The target was a DUF2087 domain-containing protein. Its site combined an extended stretch of backbone, available for strand pairing, with neighbouring loops and a helical surface.

Target sequence: MSDQRVLANFLTADGRLHTIPAKRAKLLVVLDHLAQSFEPGVHYPEAEVNEILTRFHPDYAALRRYLVESLFLTRENGSYWRSGGTVTDGAAADGTEAYGAADA

Starting minibinder, 90 residues: MSLEEQLRNVIKRMDKESDGKKGVLYVDGDKVKLKFFKNSPEGYKFVREIARKVGKAVLYPDMKGESKEMRKYAIEVAIDLYLRKLKEEQ

The two are predicted to dock like this:
């Protein structure tokens, strides 16, 4: 089963998480999806982590705990950072610059 | 050597070498690779550049001071994520 199909089973059309998966393989797919909201190497205070996760599900504390326990986020001194999960380029790789800096 | 076999070899190397180091797993061509990097903006820029080149990479968290059991768990999580992604692209 593809990750897209797993996400379709657990996310609503507007991207909210209606159910937290019980099985590890599916849980990891969902957690990796949530982790994409956190930029690798950027530190977030707990309140900002909670605000981001609340957009997905009201039980943000459970989501935060799962992300830390499954090693997608690391917590130290009230600060969190993205330390696990997949990293993708997010952009088309068609061999051209991203329309240069002219549109930035 | 198959990608699954290469991943098993990487697990063995991570278990031996991961103490206090951050790592990134990726596939380049038909080879599974592991690179270590520093927890710094330059290190994460390096990770993003790898992901741009190969399309996808998986972070291995800093396990400094963690138990042997937790380090094994982190490796299993990284491999599970990467193996699933590879199977889907097949």
């Amino acid at each position: 089963m593809s990750d897209q199909r797993v996400l379709a089973n657990f996310l609503t059309a507007d991207g909210r998480l209606h159910t937290i998966p019980a099985k590890r393989a599916k849980l990891l797919v969902v957690l990796d999806h949530l982790a994409q909201s956190f930029e690798p190497g950027v530190h977030y205070p707990e309140a900002e982590v909670n605000e981001i996760l609340t957009r997905f599900h009201p039980d943000y504390a459970a989501l935060r705990r799962y992300l830390v326990e499954s090693l997608f986020l690391t917590r130290e001194n009230g600060s969190y950072w993205r330390s696990g999960g997949t990293v993708t380029d997010g952009a088309a790789a068609d061999g051209t610059e991203a329309y240069g800096a002219a549109d930035a | 050597m198959s990608l699954e076999e290469q991943l098993r070899n990487v697990i063995k190397r991570m278990d031996k070498e991961s103490d206090g180091k951050k790592g990134v797993l990726y596939v380049d061509g038909d080879k599974v690779k592991l690179k270590f990097f520093k927890n710094s903006p330059e290190g994460y820029k390096f990770v993003r550049e790898i992901a741009r080149k190969v399309g996808k990479a998986v972070l291995y968290p800093d396990m400094k001071g963690e138990s042997k059991e937790m380090r094994k768990y982190a490796i299993e999580v990284a491999i599970d994520l990467y193996l699933r992604k590879l199977k889907e692209e097949q």

No measurements enter this account; all structures and effects on binding were predicted. Initially, binder strand 3 paired with target G85 and V87, helix 2 lay against target P40 and V87, and helix 3 covered target L28, L71 and F72. Each mutant was made from the best design so far, and its edits, all in the binder, were carried forward only where stated.

## A57K

A57, in strand 3, formed a backbone hydrogen bond with target V87. With A57K, predicted binding came out far weaker than for the starting design. No reliable pose emerged, perhaps because lysine could not fit beside the paired strands.

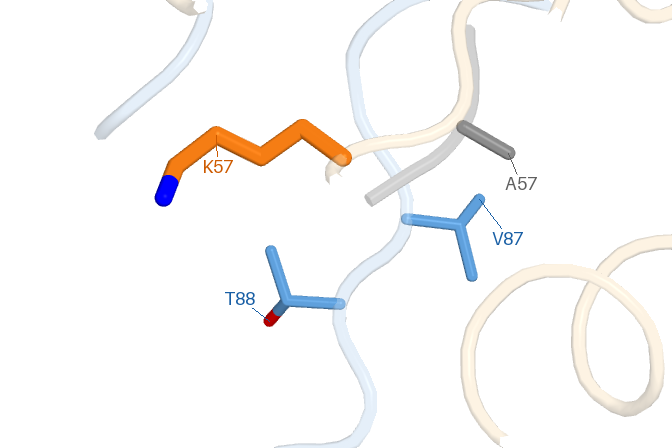
A57K overlaid on the earlier pose near target V87 and T88, with the old side chain gray, the new orange and target residues blue. Dashes in these pictures mark polar contacts in a single prediction; a bond that most other predictions lack is treated as absent in the text.

## R48L/R52K

In helix 2, R48 grazed target E39 and P40, while R52 rested against target D89. Introduced together, R48L/R52K produced no net change in predicted binding. L48 made no lasting contact and K52 only brushed D89, suggesting that the arginines were dispensable here or that the edits offset each other.

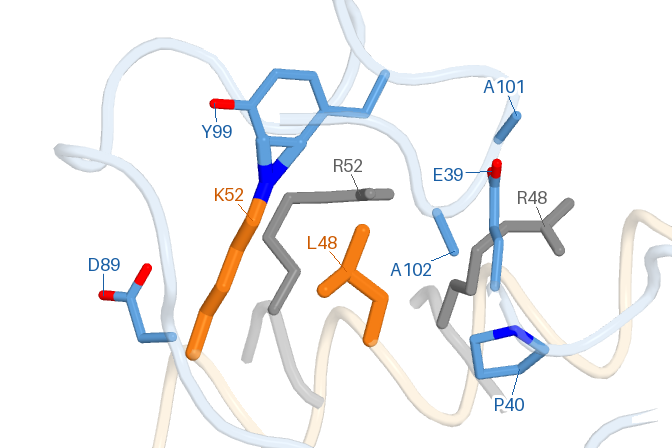
R48L/R52K near target E39, P40 and D89.

## A57W/Y73H/V77K

A57 paired with target V87; in helix 3, Y73 lay against target S70 and L71, and V77 skimmed target R24, L28 and S70. After A57W/Y73H/V77K, the binder showed a large loss in predicted affinity. It could not be placed reliably. Bulk at position 57 was again a plausible cause, although no edit was isolated.

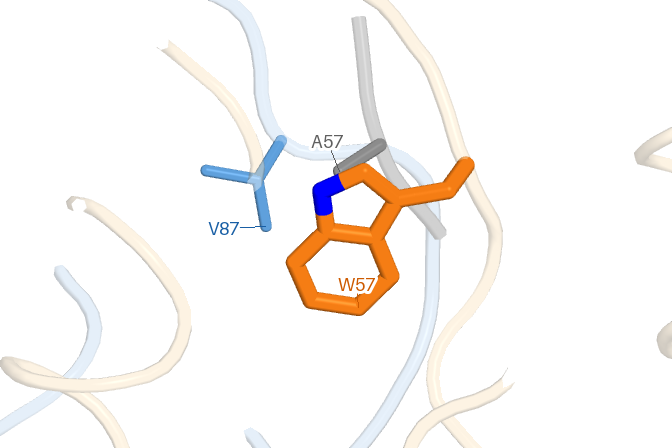
A57W beside target V87.

## K56R

K56, in strand 3, lightly touched target V87. The K56R mutant looked equivalent to the starting design in modelled binding. Arginine settled against target T86, but this exchange of one positive side chain for another apparently added little.

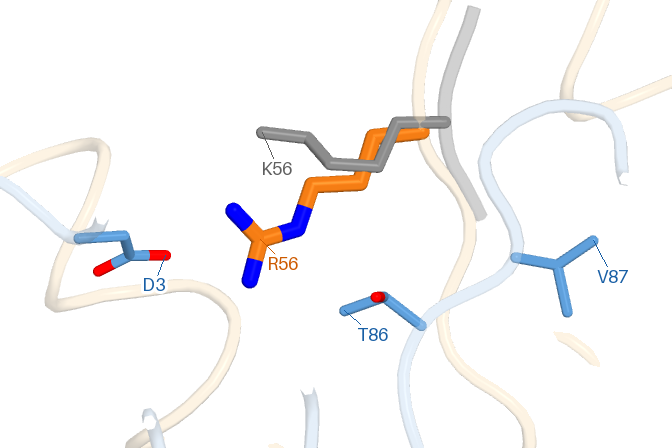
K56R near target D3, T86 and V87.

## L59Y

L59, in strand 3, contacted target P40, S83, G84 and V87 and hydrogen-bonded to the backbone of target G85. Introducing L59Y gave no appreciable shift in predicted binding. The binder moved, but tyrosine kept all these partners except P40, which may explain why the ring was tolerated.

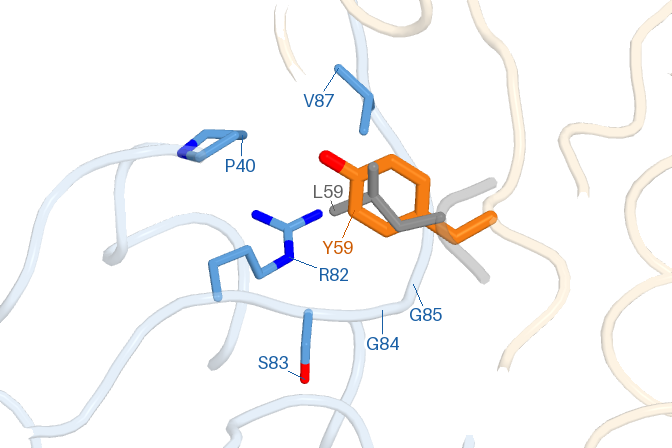
L59Y among target P40, S83, G84, G85 and V87.

## E88A

E88, in helix 3, touched target S2 and D3, hydrogen-bonding to the latter's backbone while lying near its negative charge. With E88A, computed binding came out about equal to that of the starting design. Alanine had no stable partner, so relief of repulsion may have balanced the lost contacts.

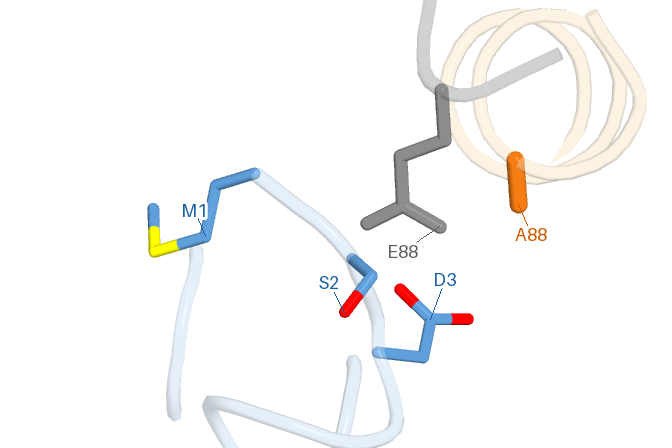
E88A near target M1, S2 and D3.

## Y60L

Y60, in strand 3, made only marginal contact with target S83. Introduced into the starting design, Y60L produced a gain in predicted binding and was carried forward. The pose shifted, yet leucine touched S83 just as lightly, so its contacts did not explain the gain.

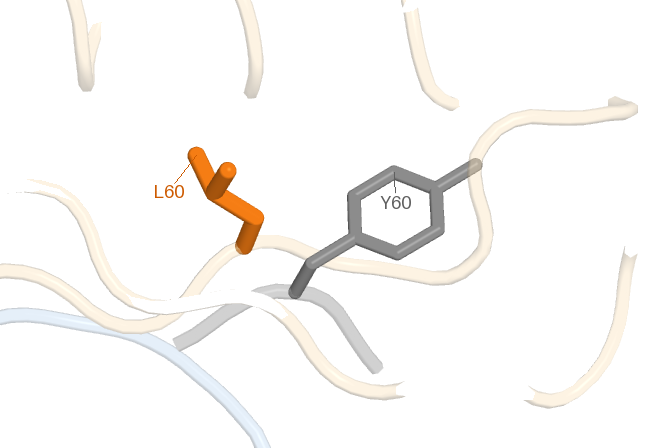
Y60L, with no target residue close enough to be drawn.

## L83E

Binder L83, in helix 3, had no persistent contact with the target. After L83E, predicted affinity was on a par with the best design so far. Glutamate likewise stayed clear, and binder R84 lost its salt bridge to target D3 at no evident cost.

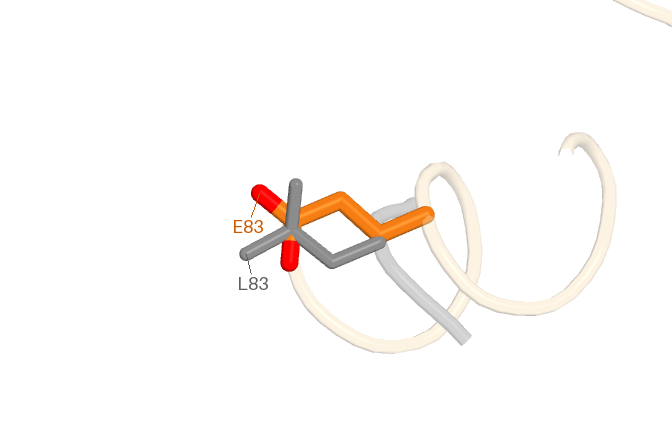
L83E, with no target residue within drawing range.

## R52L/L59G

R52 now only grazed target D89, while L59 paired with target G85 and lay against target S83, G84 and V87. In the predictions, the R52L/L59G mutant looked like a large step backward. No dependable pose was found. Glycine probably removed packing and loosened the strand, though R52L may have contributed.

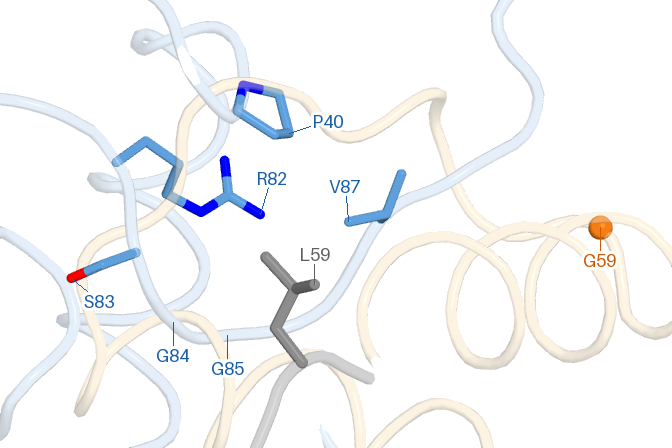
L59G overlaid on the earlier pose near target S83, G84, G85 and V87.

## A57K/M70Q

A57 paired with target V87, and M70, in helix 3, contacted target L71 and F72. Introducing A57K/M70Q gave a steep decline in predicted binding. The complex could not be modelled with confidence. A57K alone had done the same earlier, so any cost of a polar glutamine beside the hydrophobic pair remained hidden.

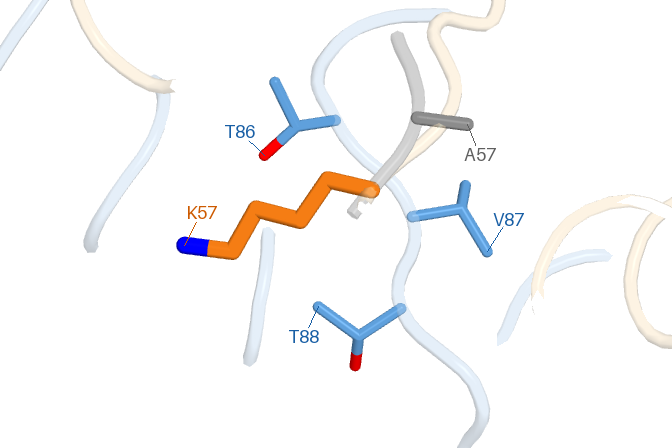
A57K near target T86, V87 and T88.

## E66K/S67G/M70I

E66 and S67, in the loop before helix 3, brushed target L71, while M70 rested on target L71 and F72. With E66K/S67G/M70I, predicted binding came out stronger than for the best design so far, and all three edits were kept. The new residues had the same partners. Isoleucine may have packed more rigidly, or glycine eased the turn, but their contributions were not separated.

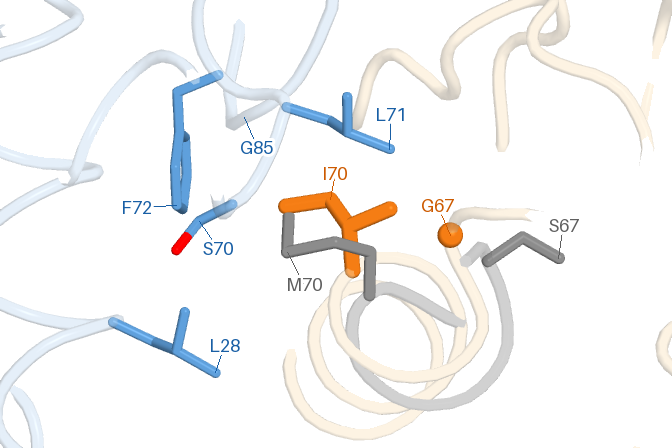
M70I and S67G near target L28, S70, L71 and F72.

## R52K/G67S/I70M

R52 lay against target D89, G67 skimmed target L71, and I70 contacted target L71 and F72. Introduced into the best design so far, R52K/G67S/I70M produced a large loss in predicted binding. K52 still reached D89, but the binder moved, M70 only grazed L71, and binder E69 lost its salt bridge to target R24. E66K, still present, appeared unable to sustain the earlier gain in this setting.

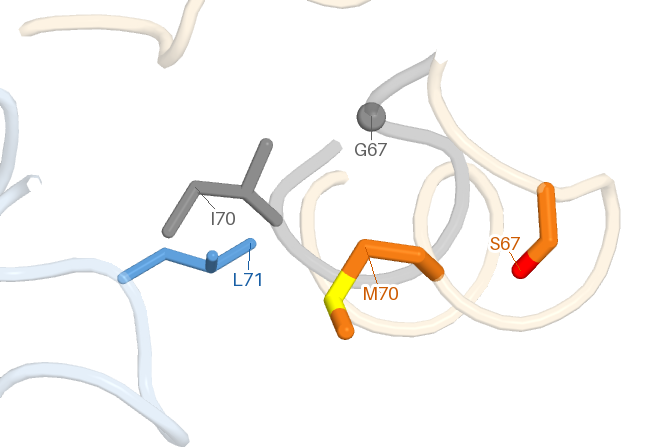
I70M and G67S near target L71, with the old binder overlaid on the new pose.

## R52K

R52, the helix 2 partner of target D89, was next changed alone. After R52K, the binder showed a loss in predicted affinity, though a smaller one than with the preceding mutant. Lysine scarcely reached D89, and binder I70 lost target L71. Since R48L/R52K had been neutral, the cost probably depended on the surrounding sequence.

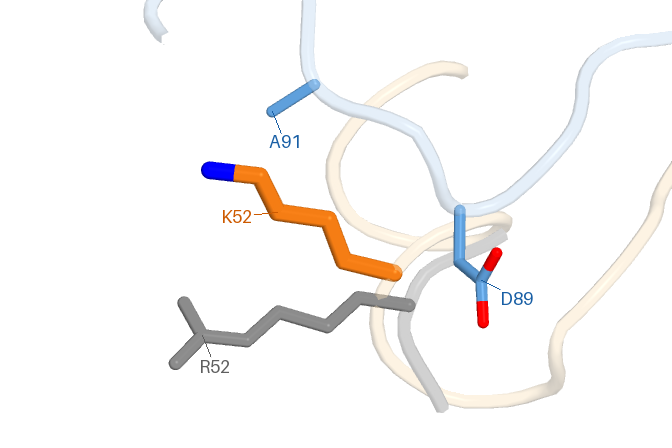
R52K near target D89 and A91.

## V47L/R52K

In helix 2, V47 touched target V87 and R52 touched target D89. The V47L/R52K mutant looked like an improvement in modelled binding, and both edits were retained. L47 spanned target P40 and V87, both of which binder L59 relinquished, while K52 remained marginal. Because R52K alone had been unfavorable, the gain pointed to leucine, whose longer hydrophobic side chain presumably filled this space better.

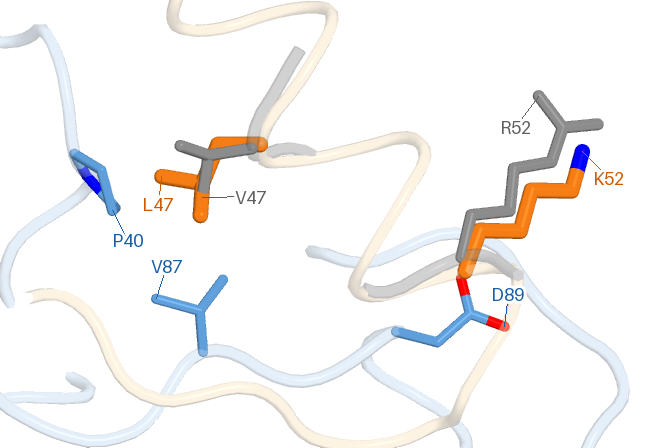
V47L/R52K near target P40, V87 and D89.

## G55E/I70K/D80H

Loop residue G55 shared a backbone hydrogen bond with target D89; in helix 3, I70 contacted target F72 and D80 grazed target M1. Introducing G55E/I70K/D80H gave a sharp decline in predicted binding. In the altered pose, H80 met target A25 and L28, but E55 lost the hydrogen bond and K70 only brushed target L71. A less flexible loop or a charge against hydrophobic surface could have contributed, as could the histidine.

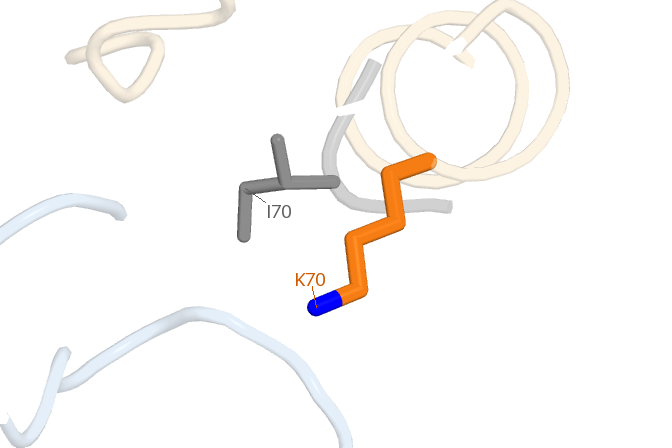
I70K, with the old binder overlaid on the new pose and no target residue near enough to draw.

## L59I/I70H

L59 paired with target G85 and lay along target R82, S83 and G84, while I70 touched target F72. With L59I/I70H, computed binding came out far weaker than for the best design so far. The binder shifted; I59 kept the backbone bond, whereas H70 met target L71 in place of F72. Polarity at position 70 was a plausible but unisolated cause.

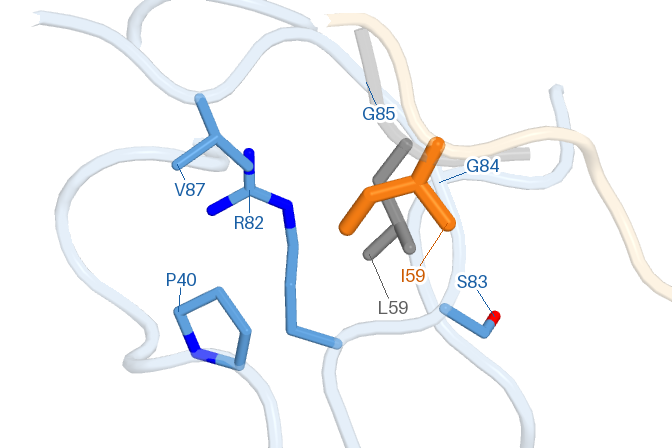
L59I among target P40, R82, S83, G84, G85 and V87.

## D80W

D80, in helix 3, had only a glancing contact with target M1. Introduced into the best design so far, D80W produced a large loss in predicted binding. Tryptophan lodged against target V29, and its bulk apparently displaced the binder: G55 lost its hydrogen bond to target D89, and E69 its salt bridge to target R24.

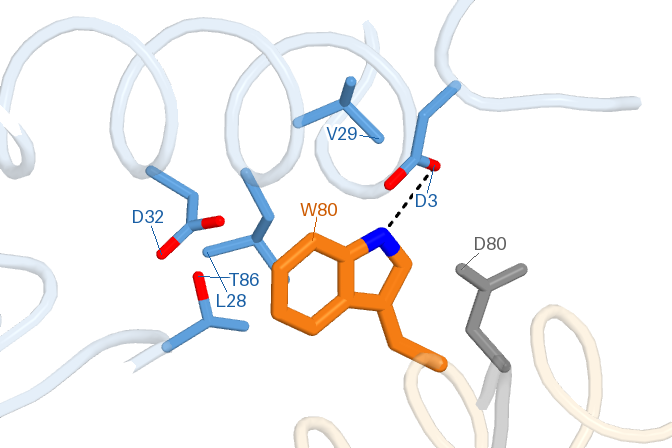
D80W near target L28, V29 and D32, with the old binder overlaid on the new pose.

## Preferences of the target

The best design overall carried V47L/R52K/Y60L/E66K/S67G/M70I. It was predicted to bind far better than the starting design, with a confidently modelled interface.

Final sequence: MSLEEQLRNVIKRMDKESDGKKGVLYVDGDKVKLKFFKNSPEGYKFLREIAKKVGKAVLLPDMKGKGKEIRKYAIEVAIDLYLRKLKEEQ

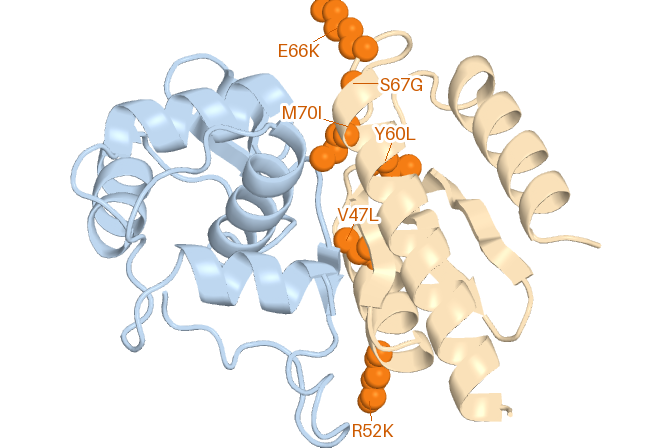
The final complex, with the target pale blue, the binder pale orange and side chains that differ from the start as orange spheres.

The predictions favored a binder whose backbone at G55, A57 and L59 paired with target D89, V87 and G85, respectively. Position 57 appeared to need a small side chain, and position 59 a substantial one, either leucine or tyrosine. Alongside the strand, leucine was preferred at binder position 47, where it covered target P40 and V87, and at position 60, for reasons the contacts did not reveal.

On helix 3, the favored arrangement placed hydrophobic I70 against target F72, with glycine at binder position 67 in the preceding loop. Binder E69 formed a salt bridge with target R24, and binder Y73 lay across target L28, V29 and F72 while hydrogen-bonding to target D32.

The predictions disfavored lysine at binder position 57 and tryptophan at 80 and, on evidence from combined edits only, tryptophan at 57, glycine at 59 and polar or charged residues at 70. Overall, they favored modest hydrophobic adjustments that left the strand pairing intact.